# Nanobody edits against a PH domain-containing protein

Target, a PH domain-containing protein from Pseudomonadota: MSKLRLLQASAAADKAWMIEVRKLFGERDAGMARFHGRATGEPGTHLRELYDCYVKAQDAYDAR

Starting nanobody: QVQLQESGGGLVQAGGSLRLSCAASGRTDSIAVMGWFRKAPGKEREFVAAIDTRYGIIYYADSVKGRFAFSRDNAKNTVYLQMNSLKPEDTAVYYCVAIRRSGRPIYDEESYPYWGQGTQVTVSS

Backbone model:
Amino acid sequence: MSKLRLLQASAAADKAWMIEVRKLFGERDAGMARFHGRATGEPGTHLRELYDCYVKAQDAYDAR
Amino acid sequence: QVQLQESGGGLVQAGGSLRLSCAASGRTDSIAVMGWFRKAPGKEREFVAAIDTRYGIIYYADSVKGRFAFSRDNAKNTVYLQMNSLKPEDTAVYYCVAIRRSGRPIYDEESYPYWGQGTQVTVSS
Repeated sequence: MSKLRLLQASAAADKAWMIEVRKLFGERDAGMARFHGRATGEPGTHLRELYDCYVKAQDAYDAR
Repeated sequence: QVQLQESGGGLVQAGGSLRLSCAASGRTDSIAVMGWFRKAPGKEREFVAAIDTRYGIIYYADSVKGRFAFSRDNAKNTVYLQMNSLKPEDTAVYYCVAIRRSGRPIYDEESYPYWGQGTQVTVSS
């Protein structure tokens, strides 16, 4: 997969994760929740699935 | 990997100002958070400020809020810390820090795998 496609996938995963964080923590608190380490989710939750997808996409981009 | 180089430290009178710079090199396009820690003599390393590079969200330690301003030049992979109204208690070695992934607590020094060598800031009374 090209570096551009990996970058686009990473950005999409970050966006999907941030959307869920905003739903759960509210618009004003979402960024701070991520910053304070509170937005990675409990095992088995949708939030954790989105966080794990972000990590995987970021790692794939970093390895390219 | 990521290499970080601080500059702009020095000696300044209380009430004065300094501007620190941190230039990132290496794999910089994947950096999610950049920030600053400081180490004063006889004290633990202390979080100062950080920015989320994607969303531009900035967080300051309470001790510097209102006096320090964090900014970033995206095109240059460089962050700045404008330090105003400096006090003797701001005397420390200031370290630039970075992490490739968002989601870890920014105030915890163990969240950051990348550290610069540090730049000394000395504030005289």

The site is mostly helical. The binder's CDR1 lies near target Y61 and D62, CDR2 reaches from target D14 to F35 and H36, and CDR3 meets target W17, R34 to G37 and Y54 to D62. Numbering is sequential along each chain, with no antibody scheme. All structures and changes in binding are computed, not measured.

## 1. R27D/Y55P

Binder R27 hydrogen-bonds to the backbone of target Y61, D62 and R64, while Y55 bonds to target D14 and rests on M18. After R27D/Y55P, a large loss in affinity is predicted. No reliable pose emerges. Aspartate cannot donate arginine's hydrogen bonds, and proline may distort CDR2.

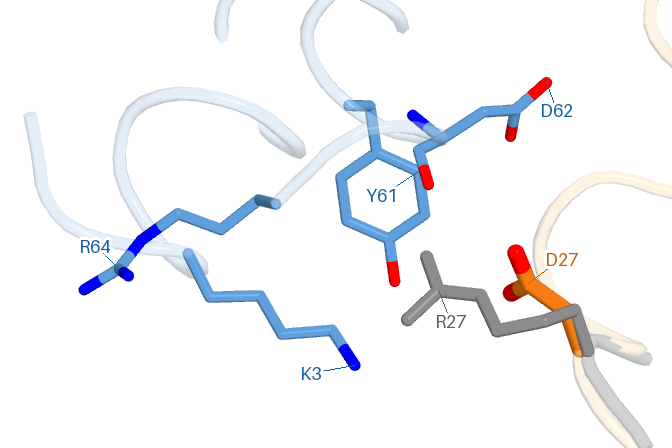
R27D overlaid on the earlier pose near target Y61, D62 and R64, with the old side chain gray, the new orange and target residues blue. Here and below, any dashes link polar atoms that lie close in one sampled model; the discussion ignores those that don't recur across predictions.

## 2. S30G/R54G

Binder S30 contacts target Q58, Y61 and D62, and R54 bonds to target A11 and salt-bridges D14. S30G/R54G is expected to impair binding. The binder's placement becomes uncertain, possibly because the salt bridge is gone.

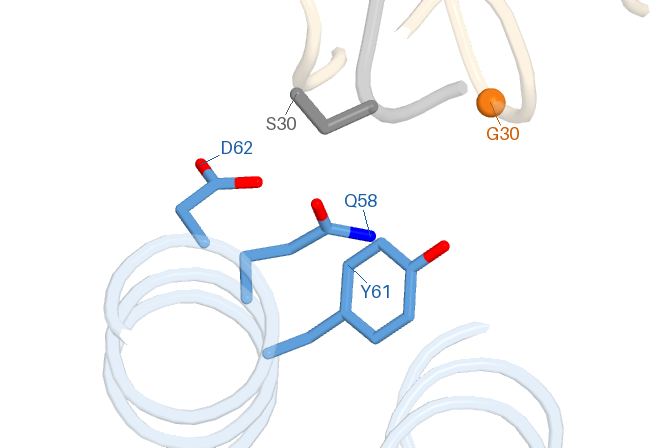
S30G beside target Q58, Y61 and D62.

## 3. R54L/Y55W

Binder R54 and Y55 both make polar contacts with target D14. Given R54L/Y55W, the model expects greatly diminished binding. It finds no dependable pose. Leucine cannot pair with the carboxylate, and tryptophan may be too bulky.

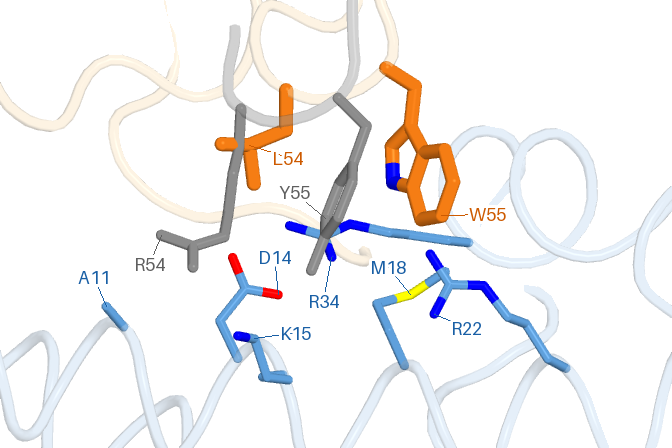
R54L and Y55W near target A11, D14, M18 and R34.

## 4. I51P/Y55T

Binder I51 grazes target F35, and Y55 meets target D14 and M18. The prediction for I51P/Y55T is a severe impairment. The pose is unresolved, but proline could disrupt the strand leading into CDR2.

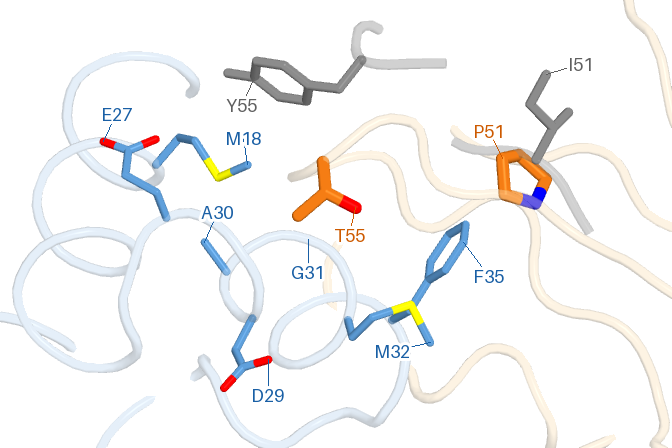
I51P and Y55T overlaid on the earlier pose near target M18, G31 and F35.

## 5. S102A/I106V

Binder S102 rests on target W17 and hydrogen-bonds to R34 and, through its backbone, Y54. Binder I106 packs against target F35, sharing a backbone hydrogen bond. After S102A/I106V, predicted affinity rises, and this becomes the working design.

Both backbone bonds survive. A102 gives up the bond to target R34 but adds packing against Y54, while binder D52 now salt-bridges that arginine. Alanine may suit these aromatic neighbours better, though neither edit is tested alone.

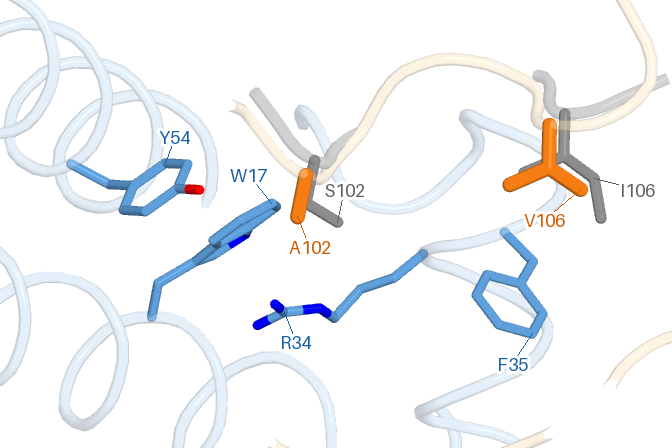
S102A and I106V with target W17, R34, F35 and Y54.

## 6. A50G/Y107W

Binder A50 just reaches target F35, and Y107 leans on target H36. A50G/Y107W is predicted to impair binding badly. Neither new residue holds a contact. Binder V33 and F47 now meet target F35 as binder D52 and I57 leave it, suggesting a less favorable seating.

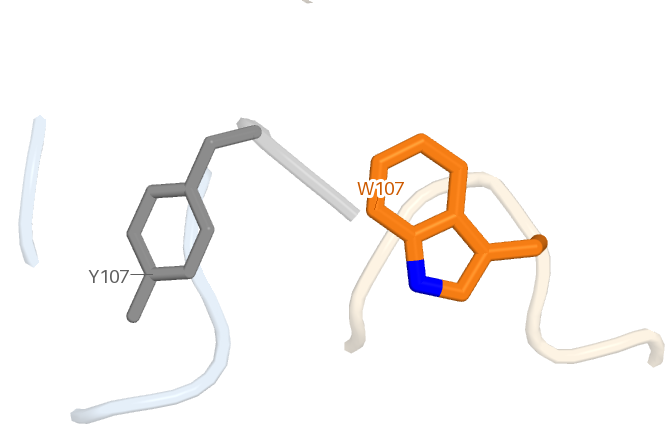
Y107W with the old binder overlaid on the new pose and no target residue close enough to draw.

## 7. R54Q/I58Q

Binder R54 lies against target A11 and salt-bridges D14, while binder I58 skims target F35. Given R54Q/I58Q, the model expects diminished binding. Binder Q54 hardly reaches target D14, and binder R100 loses its bond to target Q58 and its packing on D62. As in trial 2, the missing salt bridge is a likely cause.

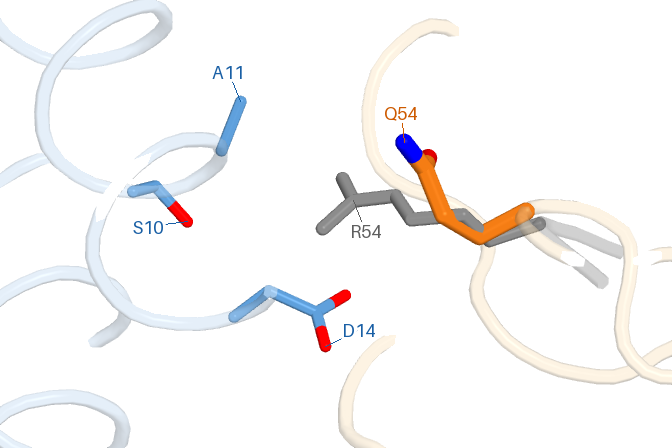
R54Q beside target S10, A11 and D14.

## 8. S30G/R104N

Binder S30 now rests on target Y61, and R104 brushes target R34, F35 and G37. S30G/R104N is a predicted wash and is not kept. G30 makes a backbone bond to target Q58, and N104 stays peripheral. This tolerance points to R54G as the likelier problem in trial 2.

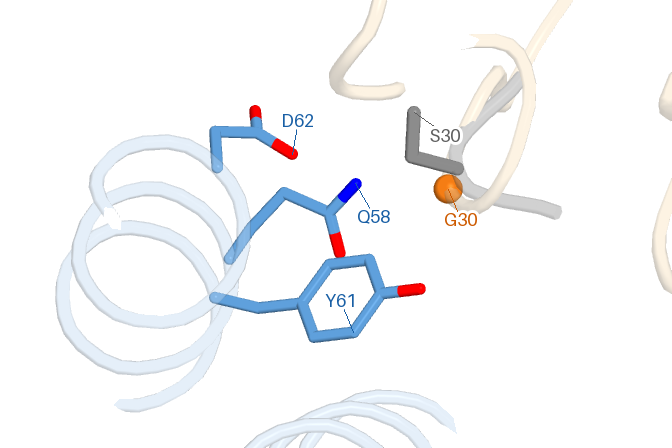
S30G with target Q58, Y61 and D62.

## 9. Y55F/Y59R

Binder Y55 bonds to target D14 and lies against M18 and R34, while Y59 covers target M32, F35 and H36. After Y55F/Y59R, computed affinity falls sharply. F55 loses the bond to target D14, and R59 leaves target H36. Binder R54 also ends up near target R22 and R34, where like charges probably repel.

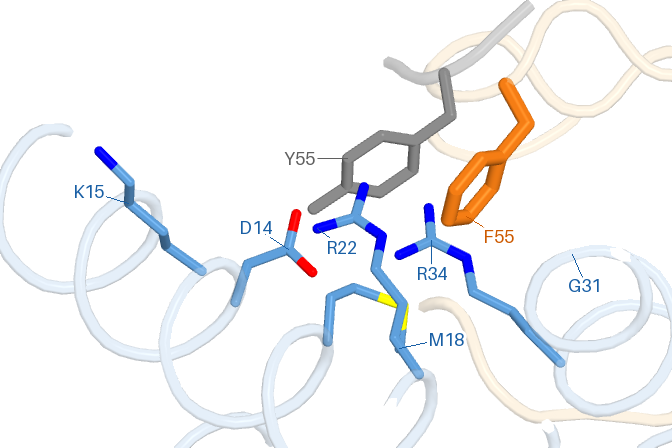
Y55F among target D14, M18, R22 and R34.

## 10. Y55F/A102P

Binder Y55 bonds to target D14, and A102 sits against target W17 and Y54, with a backbone bond to the latter. Y55F/A102P is expected to weaken binding greatly. No trustworthy pose results. Phenylalanine lacks the hydroxyl and proline the backbone NH, so both loops may lose a hydrogen bond.

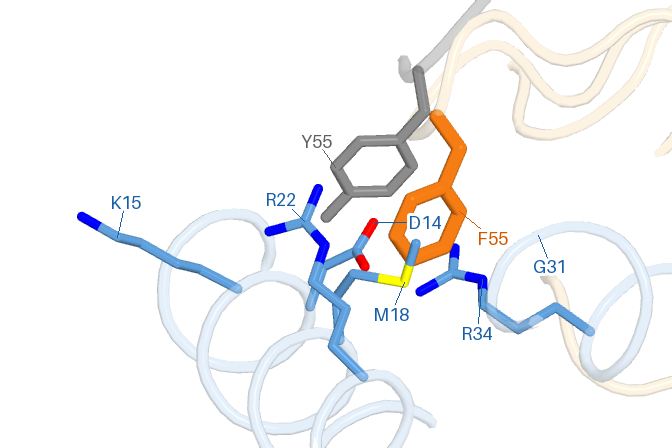
Y55F overlaid on the earlier pose near target D14, M18 and R34.

## 11. Y59M/P105S

Binder Y59 spans target M32, F35 and H36, and P105 rests on target H36 and G37. Given Y59M/P105S, the model expects weaker binding. M59 loses target H36, and S105 loses target G37. Removing proline may also loosen CDR3.

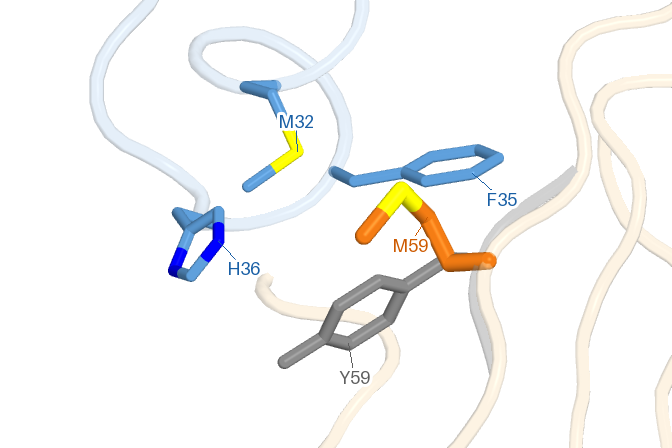
Y59M beside target M32, F35 and H36.

## 12. I57K/G103S

Binder I57 lies on target F35, and G103 sits lightly among target W17, R34, G37 and T40. The predicted effect of I57K/G103S is a large impairment. Without a settled pose, reasons are tentative: serine may crowd a tight turn, or target R34 may repel the lysine.

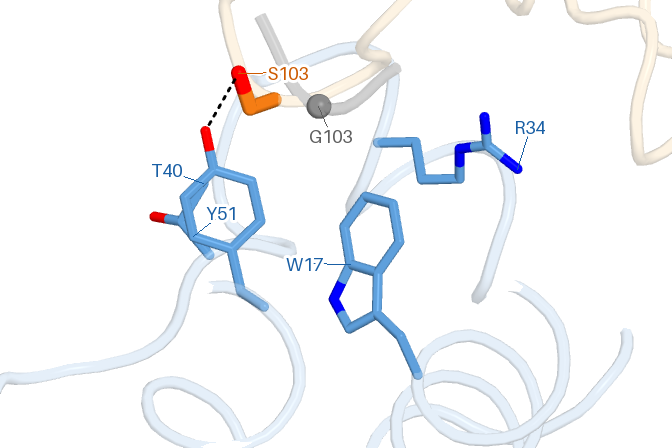
G103S near target W17, R34, T40 and Y51.

## 13. I51L/R104E

Binder I51 grazes target F35, and R104 skirts target R34, F35 and G37. After I51L/R104E, modelled affinity rises, and both edits join the working design. Both positions stay marginal, while binder R27 trades packing on target D62 for a bond to the backbone of R64. These contacts explain little, but glutamate may suit the positive charge of target R34.

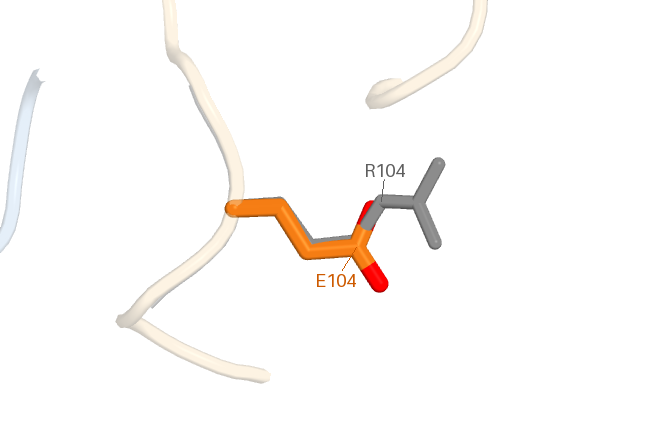
R104E, with no target residue close enough to draw.

## 14. I57D/D108L

Binder I57 rests on target G31 and F35, and D108 has no lasting target contact. I57D/D108L is predicted to improve binding, and both edits are carried forward. D57 keeps the same partners, L108 stays off the target, and binder Y55 adds a bond to the backbone of target D14. Another acid near target R34 might help, but the edits' contributions cannot be separated.

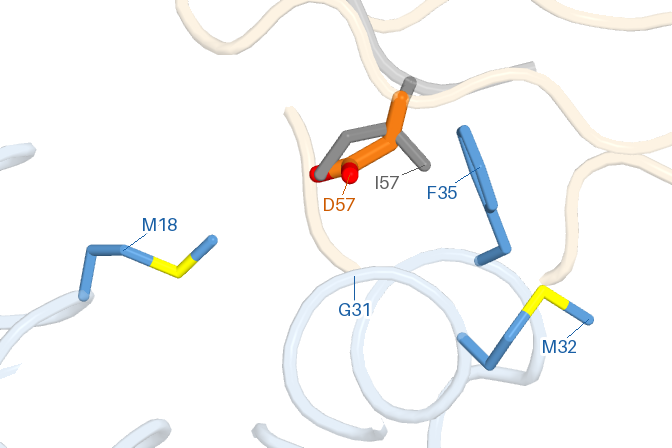
I57D with target M18, G31, M32 and F35.

## 15. Y55S/D57N

Binder Y55 bonds twice to target D14 and also contacts M18 and R34, while D57 meets target G31 and F35. Given Y55S/D57N, the model expects roughly unaltered binding, so the working design stands. S55 lets go of the target, and N57 keeps only target F35. New links from binder D29 to target K3 and binder R54 to target S10 may compensate.

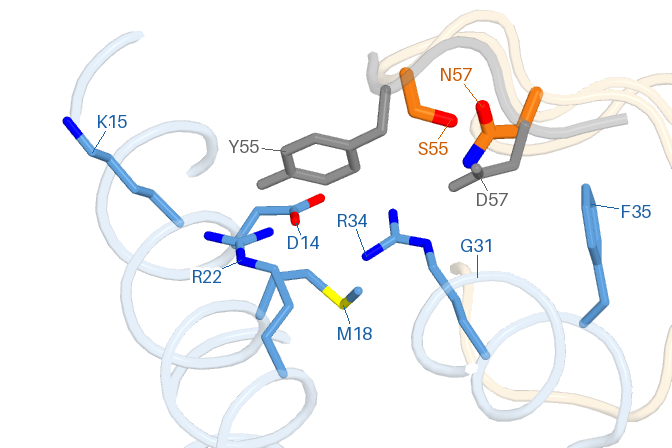
Y55S and D57N near target D14, M18, G31 and F35.

## 16. D52S/Y59T

Binder D52 salt-bridges target R34 and touches F35, and Y59 covers target M32, F35 and H36. D52S/Y59T makes little predicted difference and is not kept. The salt bridge and the contact with target H36 disappear, but packing on M32 and F35 persists, suggesting that it matters more.

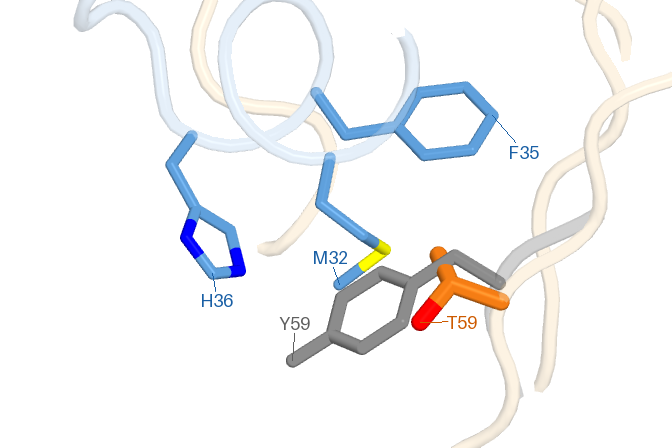
Y59T beside target M32, F35 and H36.

## The best design

The best design carries I51L/I57D/S102A/R104E/I106V/D108L. It has a confidently modelled interface and is predicted to bind far better than the start.

Final sequence: QVQLQESGGGLVQAGGSLRLSCAASGRTDSIAVMGWFRKAPGKEREFVAALDTRYGDIYYADSVKGRFAFSRDNAKNTVYLQMNSLKPEDTAVYYCVAIRRAGEPVYLEESYPYWGQGTQVTVSS

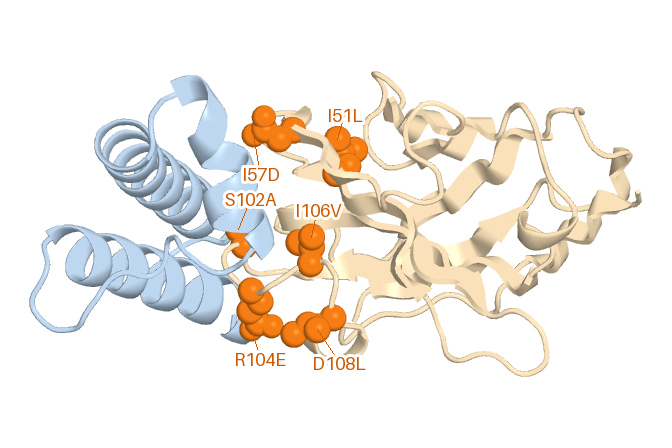
The final complex, with the target pale blue, the binder pale orange and changed side chains as orange spheres.

## What this target wants

The predictions favor arginines facing the target's acids: binder R54 at target D14, R100 at D62 and R101 at D59. Only R54 is tested, and every pair replacing it fares worse. Binder R27 also holds the target's C-terminal backbone. Toward target R34, the favored designs instead carry acids at binder 57 and 104, though each arrives with another edit.

Around target W17, Y54 and F35 to G37, the predictions favor close packing: a small alanine at binder 102, proline at 105, valine at 106 and tyrosine at 107, with the backbone bonds at 102 and 106 intact. Tyrosine is the safest choice at binder 55, although serine is tolerated alongside D57N, and binder 52 and 59 accept a smaller polar pair.

The predictions argue against new prolines at binder 51, 55 or 102, tryptophan at 55 or 107, positive charge at 57 or 59, and serine at 103. Each of these warnings rests on paired edits.